The target was a DUF721 domain-containing protein from Candidatus Moranbacteria, possibly just one domain of the full protein. The site was a mostly helical surface with an adjoining loop, where exposed hydrophobic side chains sat among many charged ones.

Target sequence: MKSLRDLLNKKNVGKAAEADAKTIESVFFDVLGKELKNVERSDVREVKVKDKKILVRTIHPAVASEIWRKREKIKNKINEELGKETVEVIKAK

The binder was an antibody Fv, whose heavy and light chains I'll call HC and LC, with residues numbered sequentially along each chain.

Starting design: VH: EVQLQQSGAELVKPGASVKLSCTSSGFTSTNNFTQWVKQRPEEGLEWIGRINLLSRKTKYDPKFQGKATITVDTSSNTAYLQLNSLTSEDTALYYCTRLPFGDSAWVEYWGQGTLVTVSA VL: DIQMTQSPASLSASVGETVTITCRASGNLFNPLSWFQQKQGKSPQLLVYSASKLADGVPSRFSGSGSGTQYSLKINSLQPEDFGTYYCQHNDVFESTFGGGTKLEIK

In silico complex, binder last:
Amino acid sequence: MKSLRDLLNKKNVGKAAEADAKTIESVFFDVLGKELKNVERSDVREVKVKDKKILVRTIHPAVASEIWRKREKIKNKINEELGKETVEVIKAK
Amino acid sequence: EVQLQQSGAELVKPGASVKLSCTSSGFTSTNNFTQWVKQRPEEGLEWIGRINLLSRKTKYDPKFQGKATITVDTSSNTAYLQLNSLTSEDTALYYCTRLPFGDSAWVEYWGQGTLVTVSA
Amino acid sequence: DIQMTQSPASLSASVGETVTITCRASGNLFNPLSWFQQKQGKSPQLLVYSASKLADGVPSRFSGSGSGTQYSLKINSLQPEDFGTYYCQHNDVFESTFGGGTKLEIK
């Protein structure tokens, strides 16, 4: 049986994760704008951040391909700004 | 609910230094940065810089490099702004803020401001 | 580094009038800018984010528009509570800059 501390921690995890995920998402877009001059913000349909992974859904395979090609540079810049090992993987589709 | 509580007004002499504080409570989920903004009397807002609360990485507007130093004490959720070599041009209201980035959902937080008066 | 040029610096208008404030960036903005209102003696308050989205509780007489380097804030049918100072802001992880402000006064 889980302890009371574990149950309370479960209740609070959503707040911290949502704060970190929205910050990572915001920085991801800032880096996209700097690194990918042919990609517009509206070309990105959805960004999900979970477990140090960024999953990007785009409006077109060409956009996903551009993000994929630059994924390591994008990741490195995010980690420069937010701290080492904030993001480990970027996937685009 | 989130609050940014700033330290009280300061009256200081030219050439001195001052250290302002900004304590956050009720943690927001919208970003991990505390930012500092200057407003001289009857003048506009100037961004000074910011600090990432976890990594302690800072960025400054070039006009404030050497003038301002931003630090954080994570155990107390307190960010600090130190201003050096004060002159009459440093007389201003100083805000700490947490502002949203990009087009994410919006909760903004501003401290109440700390008045620094530099007087001979 | 991005510079923001906001105009006009001051504006006199009567209740019921429509006014437009503009902000020009020195380079294209990927992330759209925000607009703030500051009433005397108070902290700034967010009006518009993402160039055109109204913050919660902001009346529909406020509208923002623009992209790239040119942005505008329009206030239709001014009300007494609308007088104050308005700022645009570009803000991203790399830098942040406020416009110089527009003081909106009663004519």

Nothing here was measured experimentally, so all structures and effects on binding are computational predictions.

In the starting model, LC F30 lay against target F29, L32, G33, E40 and R41, and LC N31 hydrogen-bonded to target D30 and R41. LC D92, V93 and F94 gathered around target D30. HC F33 touched target L82, HC K57 and K59 met target E81, and HC D103 paired with target R41. Each mutant was compared with its parent, meaning the best design up to that point.

The first mutant changed F to W at position 30 in CDR-L1, which was predicted to be beneficial. The tryptophan kept all of the phenylalanine's neighbours, reached target V39 as well, and made a backbone hydrogen bond to target R41. The pose shifted, bringing LC N31 against target S26 and giving HC K57 a salt bridge with target E80. The larger ring probably covered this partly hydrophobic patch between helix and loop more fully. This mutant became the parent.

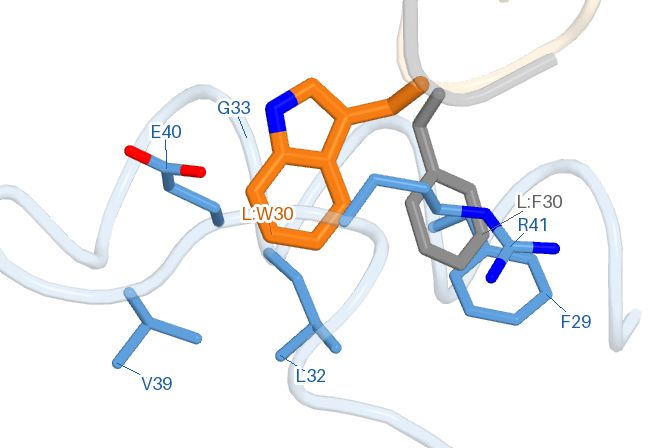
LC F to W at position 30 beside target F29, L32, G33, V39, E40 and R41, with the old side chain in gray, the new one in orange and target residues in blue. In every panel, a dashed line is a polar contact in that particular model; some don't hold up in repeat predictions, and the text doesn't count them.

Next came W to V at position 30 together with D to R at position 92, both in the LC, and the result was a large predicted loss. The complex could not be modelled reliably, so there were no new contacts to inspect. Valine is probably too short to span the patch that tryptophan covered. At position 92, in CDR-L3, arginine removed a like-charge pairing with target D30 but added considerable bulk. Either mutation could have been responsible, and neither was kept.

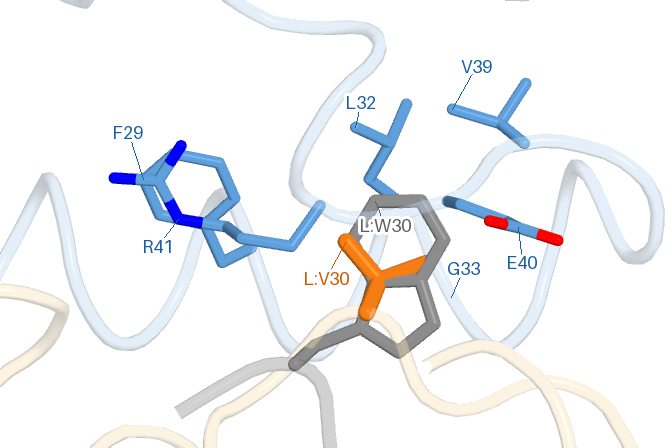
LC W to V at position 30, shown with target F29, L32, G33, V39, E40 and R41.

Combining HC K to N at position 57 with LC F to P at position 94 was predicted to be strongly deleterious. The CDR-H2 asparagine offered only a backbone hydrogen bond to target E80 in place of the salt bridge. In CDR-L3, proline merely grazed a surface where phenylalanine had nestled among target D30, V31, K34 and E81. The Fv moved, and HC K59, LC W30 and LC N31 each lost a polar contact. Giving up both a charge pair and an aromatic surface plausibly explains the result, though their shares are unknown. The parent stayed.

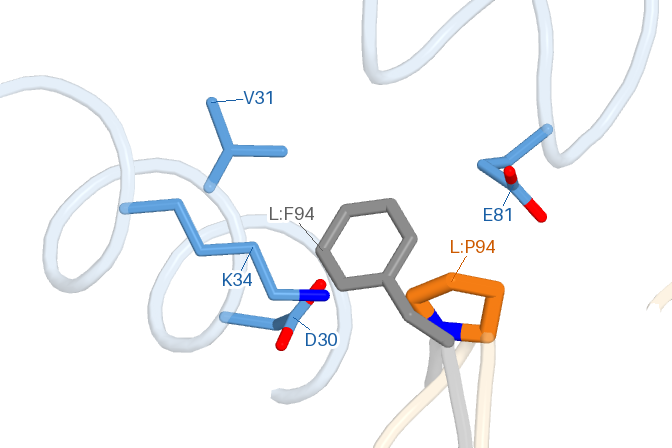
LC F to P at position 94, near target D30, V31, K34 and E81.

With L to F at position 54 in CDR-H2, the prediction was a gain. Leucine had touched target A17, whereas phenylalanine lay against target E18. Next door, HC S55 picked up contact with target L82 and a hydrogen bond to the backbone of target E81, as HC N52 lost its own bond to that backbone. The benefit may have come from this local resettling of the loop as much as from the ring. The mutation was carried forward alongside LC W30.

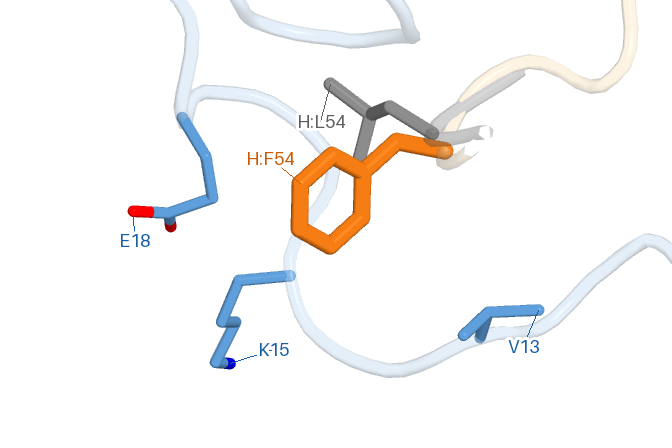
HC L to F at position 54, with target V13, K15 and E18.

A mutant with S to G at position 104 in CDR-H3 gave a large predicted loss. Serine had rested against target K22, and glycine made no lasting contact. In the altered pose, HC T30 left target D20, and HC F33 and S55 left target L82, although CDR-H2 formed some new interactions. That was a big effect for such a small side chain, so I suspect glycine's flexibility unsettled the loop. Serine was retained.

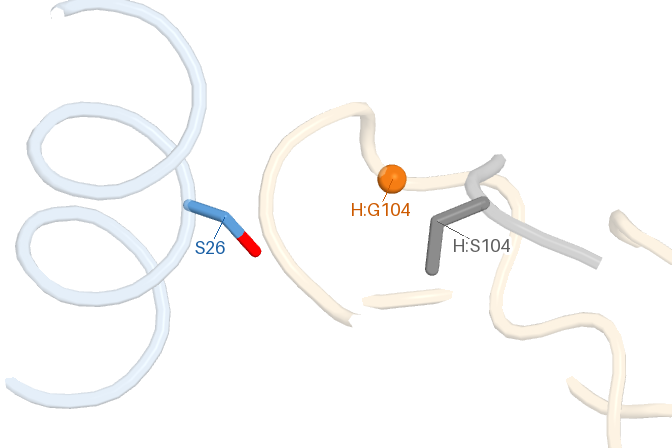
HC S to G at position 104, shown with target S26.

Two HC mutations, F to W at position 33 and G to S at position 102, were together predicted to be highly deleterious. The CDR-H1 tryptophan touched target L82 just as phenylalanine had. The CDR-H3 serine only brushed target K22 and S26, little more than glycine had done. Meanwhile the pose changed, and HC T30, F54 and S55 lost contacts. Added bulk at one or both positions may have pushed the HC out of place, and the pair was dropped.

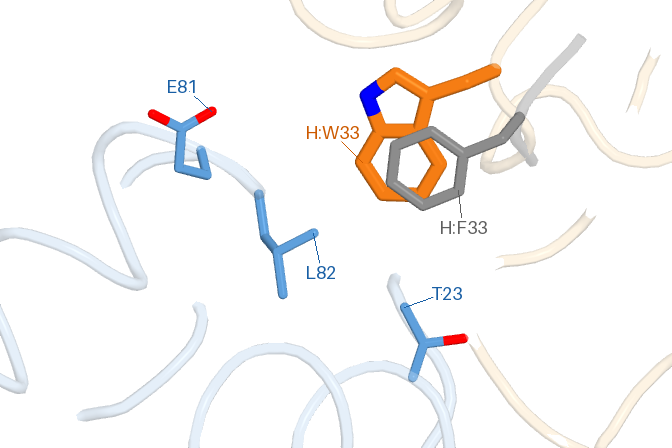
HC F to W at position 33, beside target T23, E81 and L82.

The conservative swap of K to R at position 57 of the HC brought a predicted loss. Arginine formed salt bridges with both target E80 and E81, where lysine had bridged only E80. However, the Fv shifted, HC F54 left target E18, and HC S55 lost its hold on target E81 and L82. The extra charge pair apparently did not make up for the disturbance to the rest of the loop, so lysine stayed.

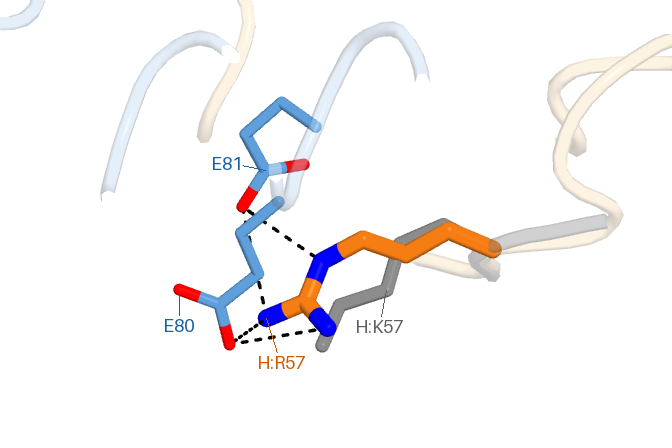
HC K to R at position 57, next to target E80 and E81.

Changing F to W at position 101 in CDR-H3 was predicted to be deleterious. Phenylalanine had only skimmed target S26 and D30. Tryptophan sat against target S26 and V27, made a backbone hydrogen bond to S26, and hydrogen-bonded to target D30. These contacts don't explain the result, and they are a reminder that a busier interface need not be a better one. The parent was unchanged.

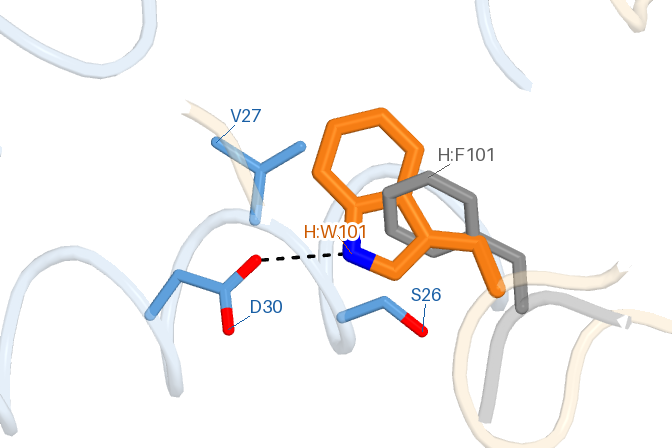
HC F to W at position 101, with target S26, V27 and D30.

Pairing HC F to R at position 54 with LC D to T at position 92 produced a predicted gain. Arginine had no persistent partner, so the contact with target E18 disappeared. Threonine still touched target D30, but without placing one negative charge beside another. As the pose adjusted, HC N52 regained its bond to the backbone of target E81, and HC S55 left target L82. Relief of repulsion is a plausible explanation, and both mutations also made the Fv more positive opposite an acidic site. Neither was tested alone, so neither can take the credit. Both entered the parent, which still carried LC W30.

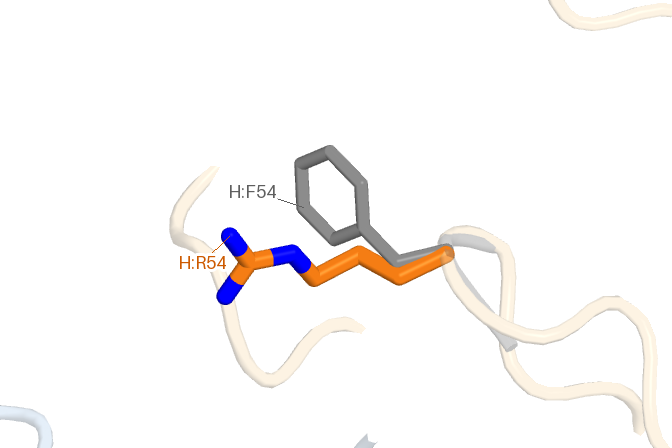
HC F to R at position 54, with no target residue near enough to be shown.

In CDR-H1, N to L at position 31 was predicted to be neutral. Asparagine had had no stable partner, while leucine reached target D20, I24 and T86. A shift in pose gave HC S29, R54 and S55 new contacts, but cost HC N52 its bond to the backbone of target E81 and LC N31 a bond to target S26. The gains and losses seem to have cancelled, and the mutation was not adopted.

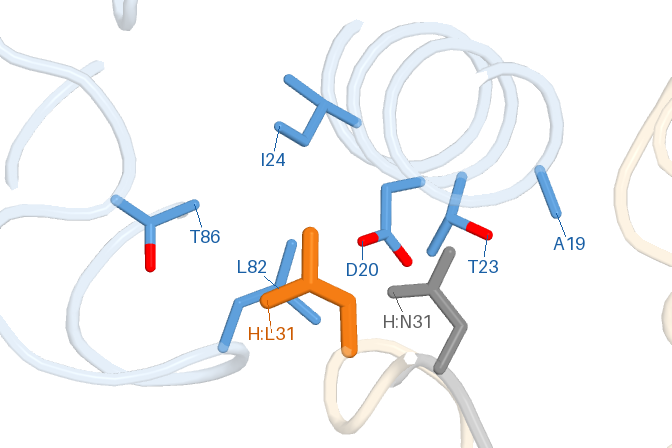
HC N to L at position 31, among target A19, D20, T23, I24, L82 and T86.

For V to I at position 93 in CDR-L3, the prediction was essentially no change. Both side chains touched target V27, D30 and E81, and both residues made the same backbone hydrogen bond to D30. There appeared to be room for the extra carbon but nothing new for it to reach. Valine remained.

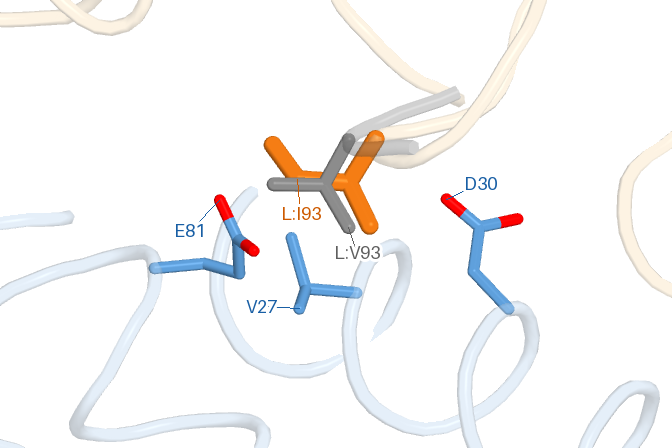
LC V to I at position 93, beside target V27, D30 and E81.

Replacing F with W at position 27 in CDR-H1 came out neutral in the prediction. Phenylalanine had leaned on target N12, whereas tryptophan made only glancing contact with target K15. Since losing the original contact cost so little, this position was probably peripheral. The parent kept its phenylalanine.

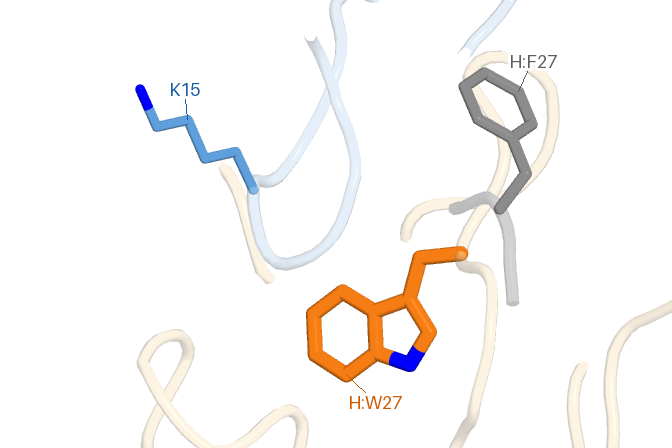
HC F to W at position 27, near target K15.

A large predicted loss followed from HC S to Q at position 104 combined with LC W to D at position 30. No trustworthy bound arrangement emerged. In this parent, the serine had been only lightly in contact with target K22 and T23, while the tryptophan covered the patch from target F29 to R41. Aspartate would strip away that cover and put a negative charge near target E40, making it a likely culprit. Still, position 104 had already proved sensitive, so glutamine could have contributed. Both were discarded.

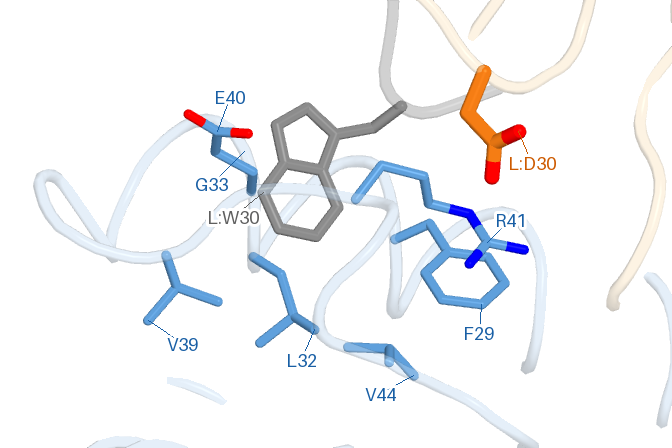
LC W to D at position 30, overlaid on the parent's pose with target F29, L32, G33, V39, E40, R41 and V44.

In CDR-L1, N to L at position 31 was predicted to be strongly deleterious. Asparagine had hydrogen-bonded to the side chain and backbone of target S26, and to target D30. Leucine is similar in size but its side chain cannot make those bonds, and it ended up just brushing target R41. The pose moved, and LC W30 lost its backbone bond to R41. The amide therefore seemed to help hold the whole loop against the target, and it was kept.

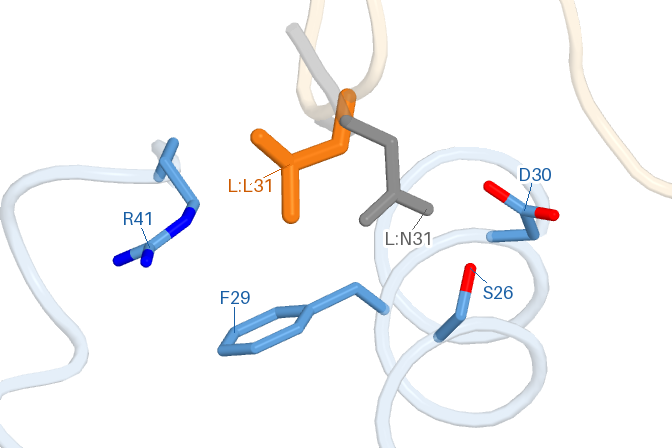
LC N to L at position 31, with target S26, F29, D30 and R41.

Mutating K to T at position 59 in CDR-H2 led to a large predicted loss. Lysine had formed a salt bridge with target E81, which the short, uncharged threonine could not replace. HC N52 and R54 found new contacts in the shifted pose, but HC F33 left target L82, HC K57 drew away from target E80, and LC W30 lost its bond to target R41. With effects reaching both chains, the salt bridge probably helped orient the entire Fv. The mutation was not kept.

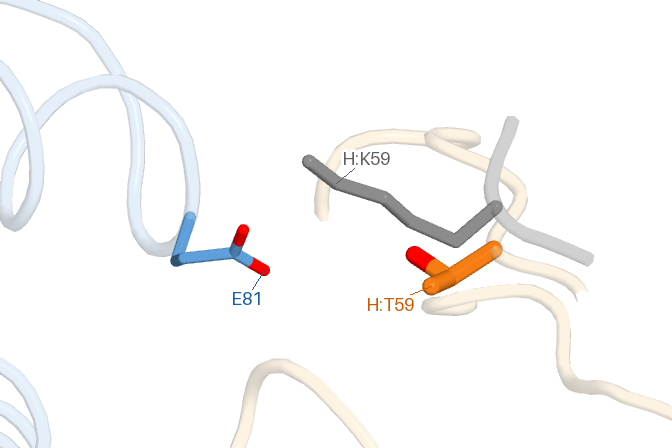
HC K to T at position 59, shown with target E81.

The best design overall carried LC F to W at position 30, LC D to T at position 92, and HC L to R at position 54, the last by way of phenylalanine. It showed a large predicted gain over the start, and its interface was modelled with confidence.

Final design: VH: EVQLQQSGAELVKPGASVKLSCTSSGFTSTNNFTQWVKQRPEEGLEWIGRINLRSRKTKYDPKFQGKATITVDTSSNTAYLQLNSLTSEDTALYYCTRLPFGDSAWVEYWGQGTLVTVSA VL: DIQMTQSPASLSASVGETVTITCRASGNLWNPLSWFQQKQGKSPQLLVYSASKLADGVPSRFSGSGSGTQYSLKINSLQPEDFGTYYCQHNTVFESTFGGGTKLEIK

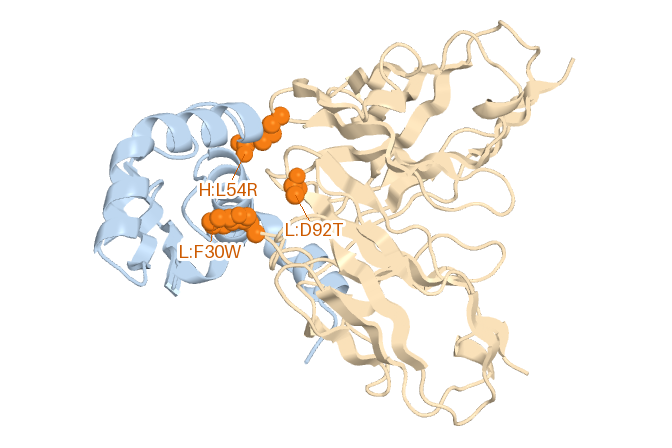
The whole final complex, with the target in pale blue, the binder in pale orange and side chains that differ from the start as orange spheres.

For this target, the predictions favored a large aromatic at LC 30, with tryptophan the best tried, to cover target F29, L32, G33, V39, E40 and R41. Beside it, they favored asparagine at LC 31 to hydrogen-bond with target S26 and D30. The best CDR-L3 had uncharged threonine at LC 92, a branched hydrophobic residue at LC 93 and phenylalanine at LC 94, though the evidence for 92 and 94 came only from double mutants. Target E80 and E81 were best met by lysines at HC 57 and 59, supported by HC R50 pairing with E81 and HC F33 resting on target L82.

The predictions argued against removing the LC 31 amide or the HC 59 charge, putting glycine at HC 104, or enlarging HC 57 or 101. Shrinking LC 30 and enlarging HC 33 or 102 also fared badly, but only in combinations. The swaps tried at HC 27, HC 31 and LC 93 made little difference. Overall, the models favored preserving the aromatic cover and polar anchors over adding contacts for their own sake.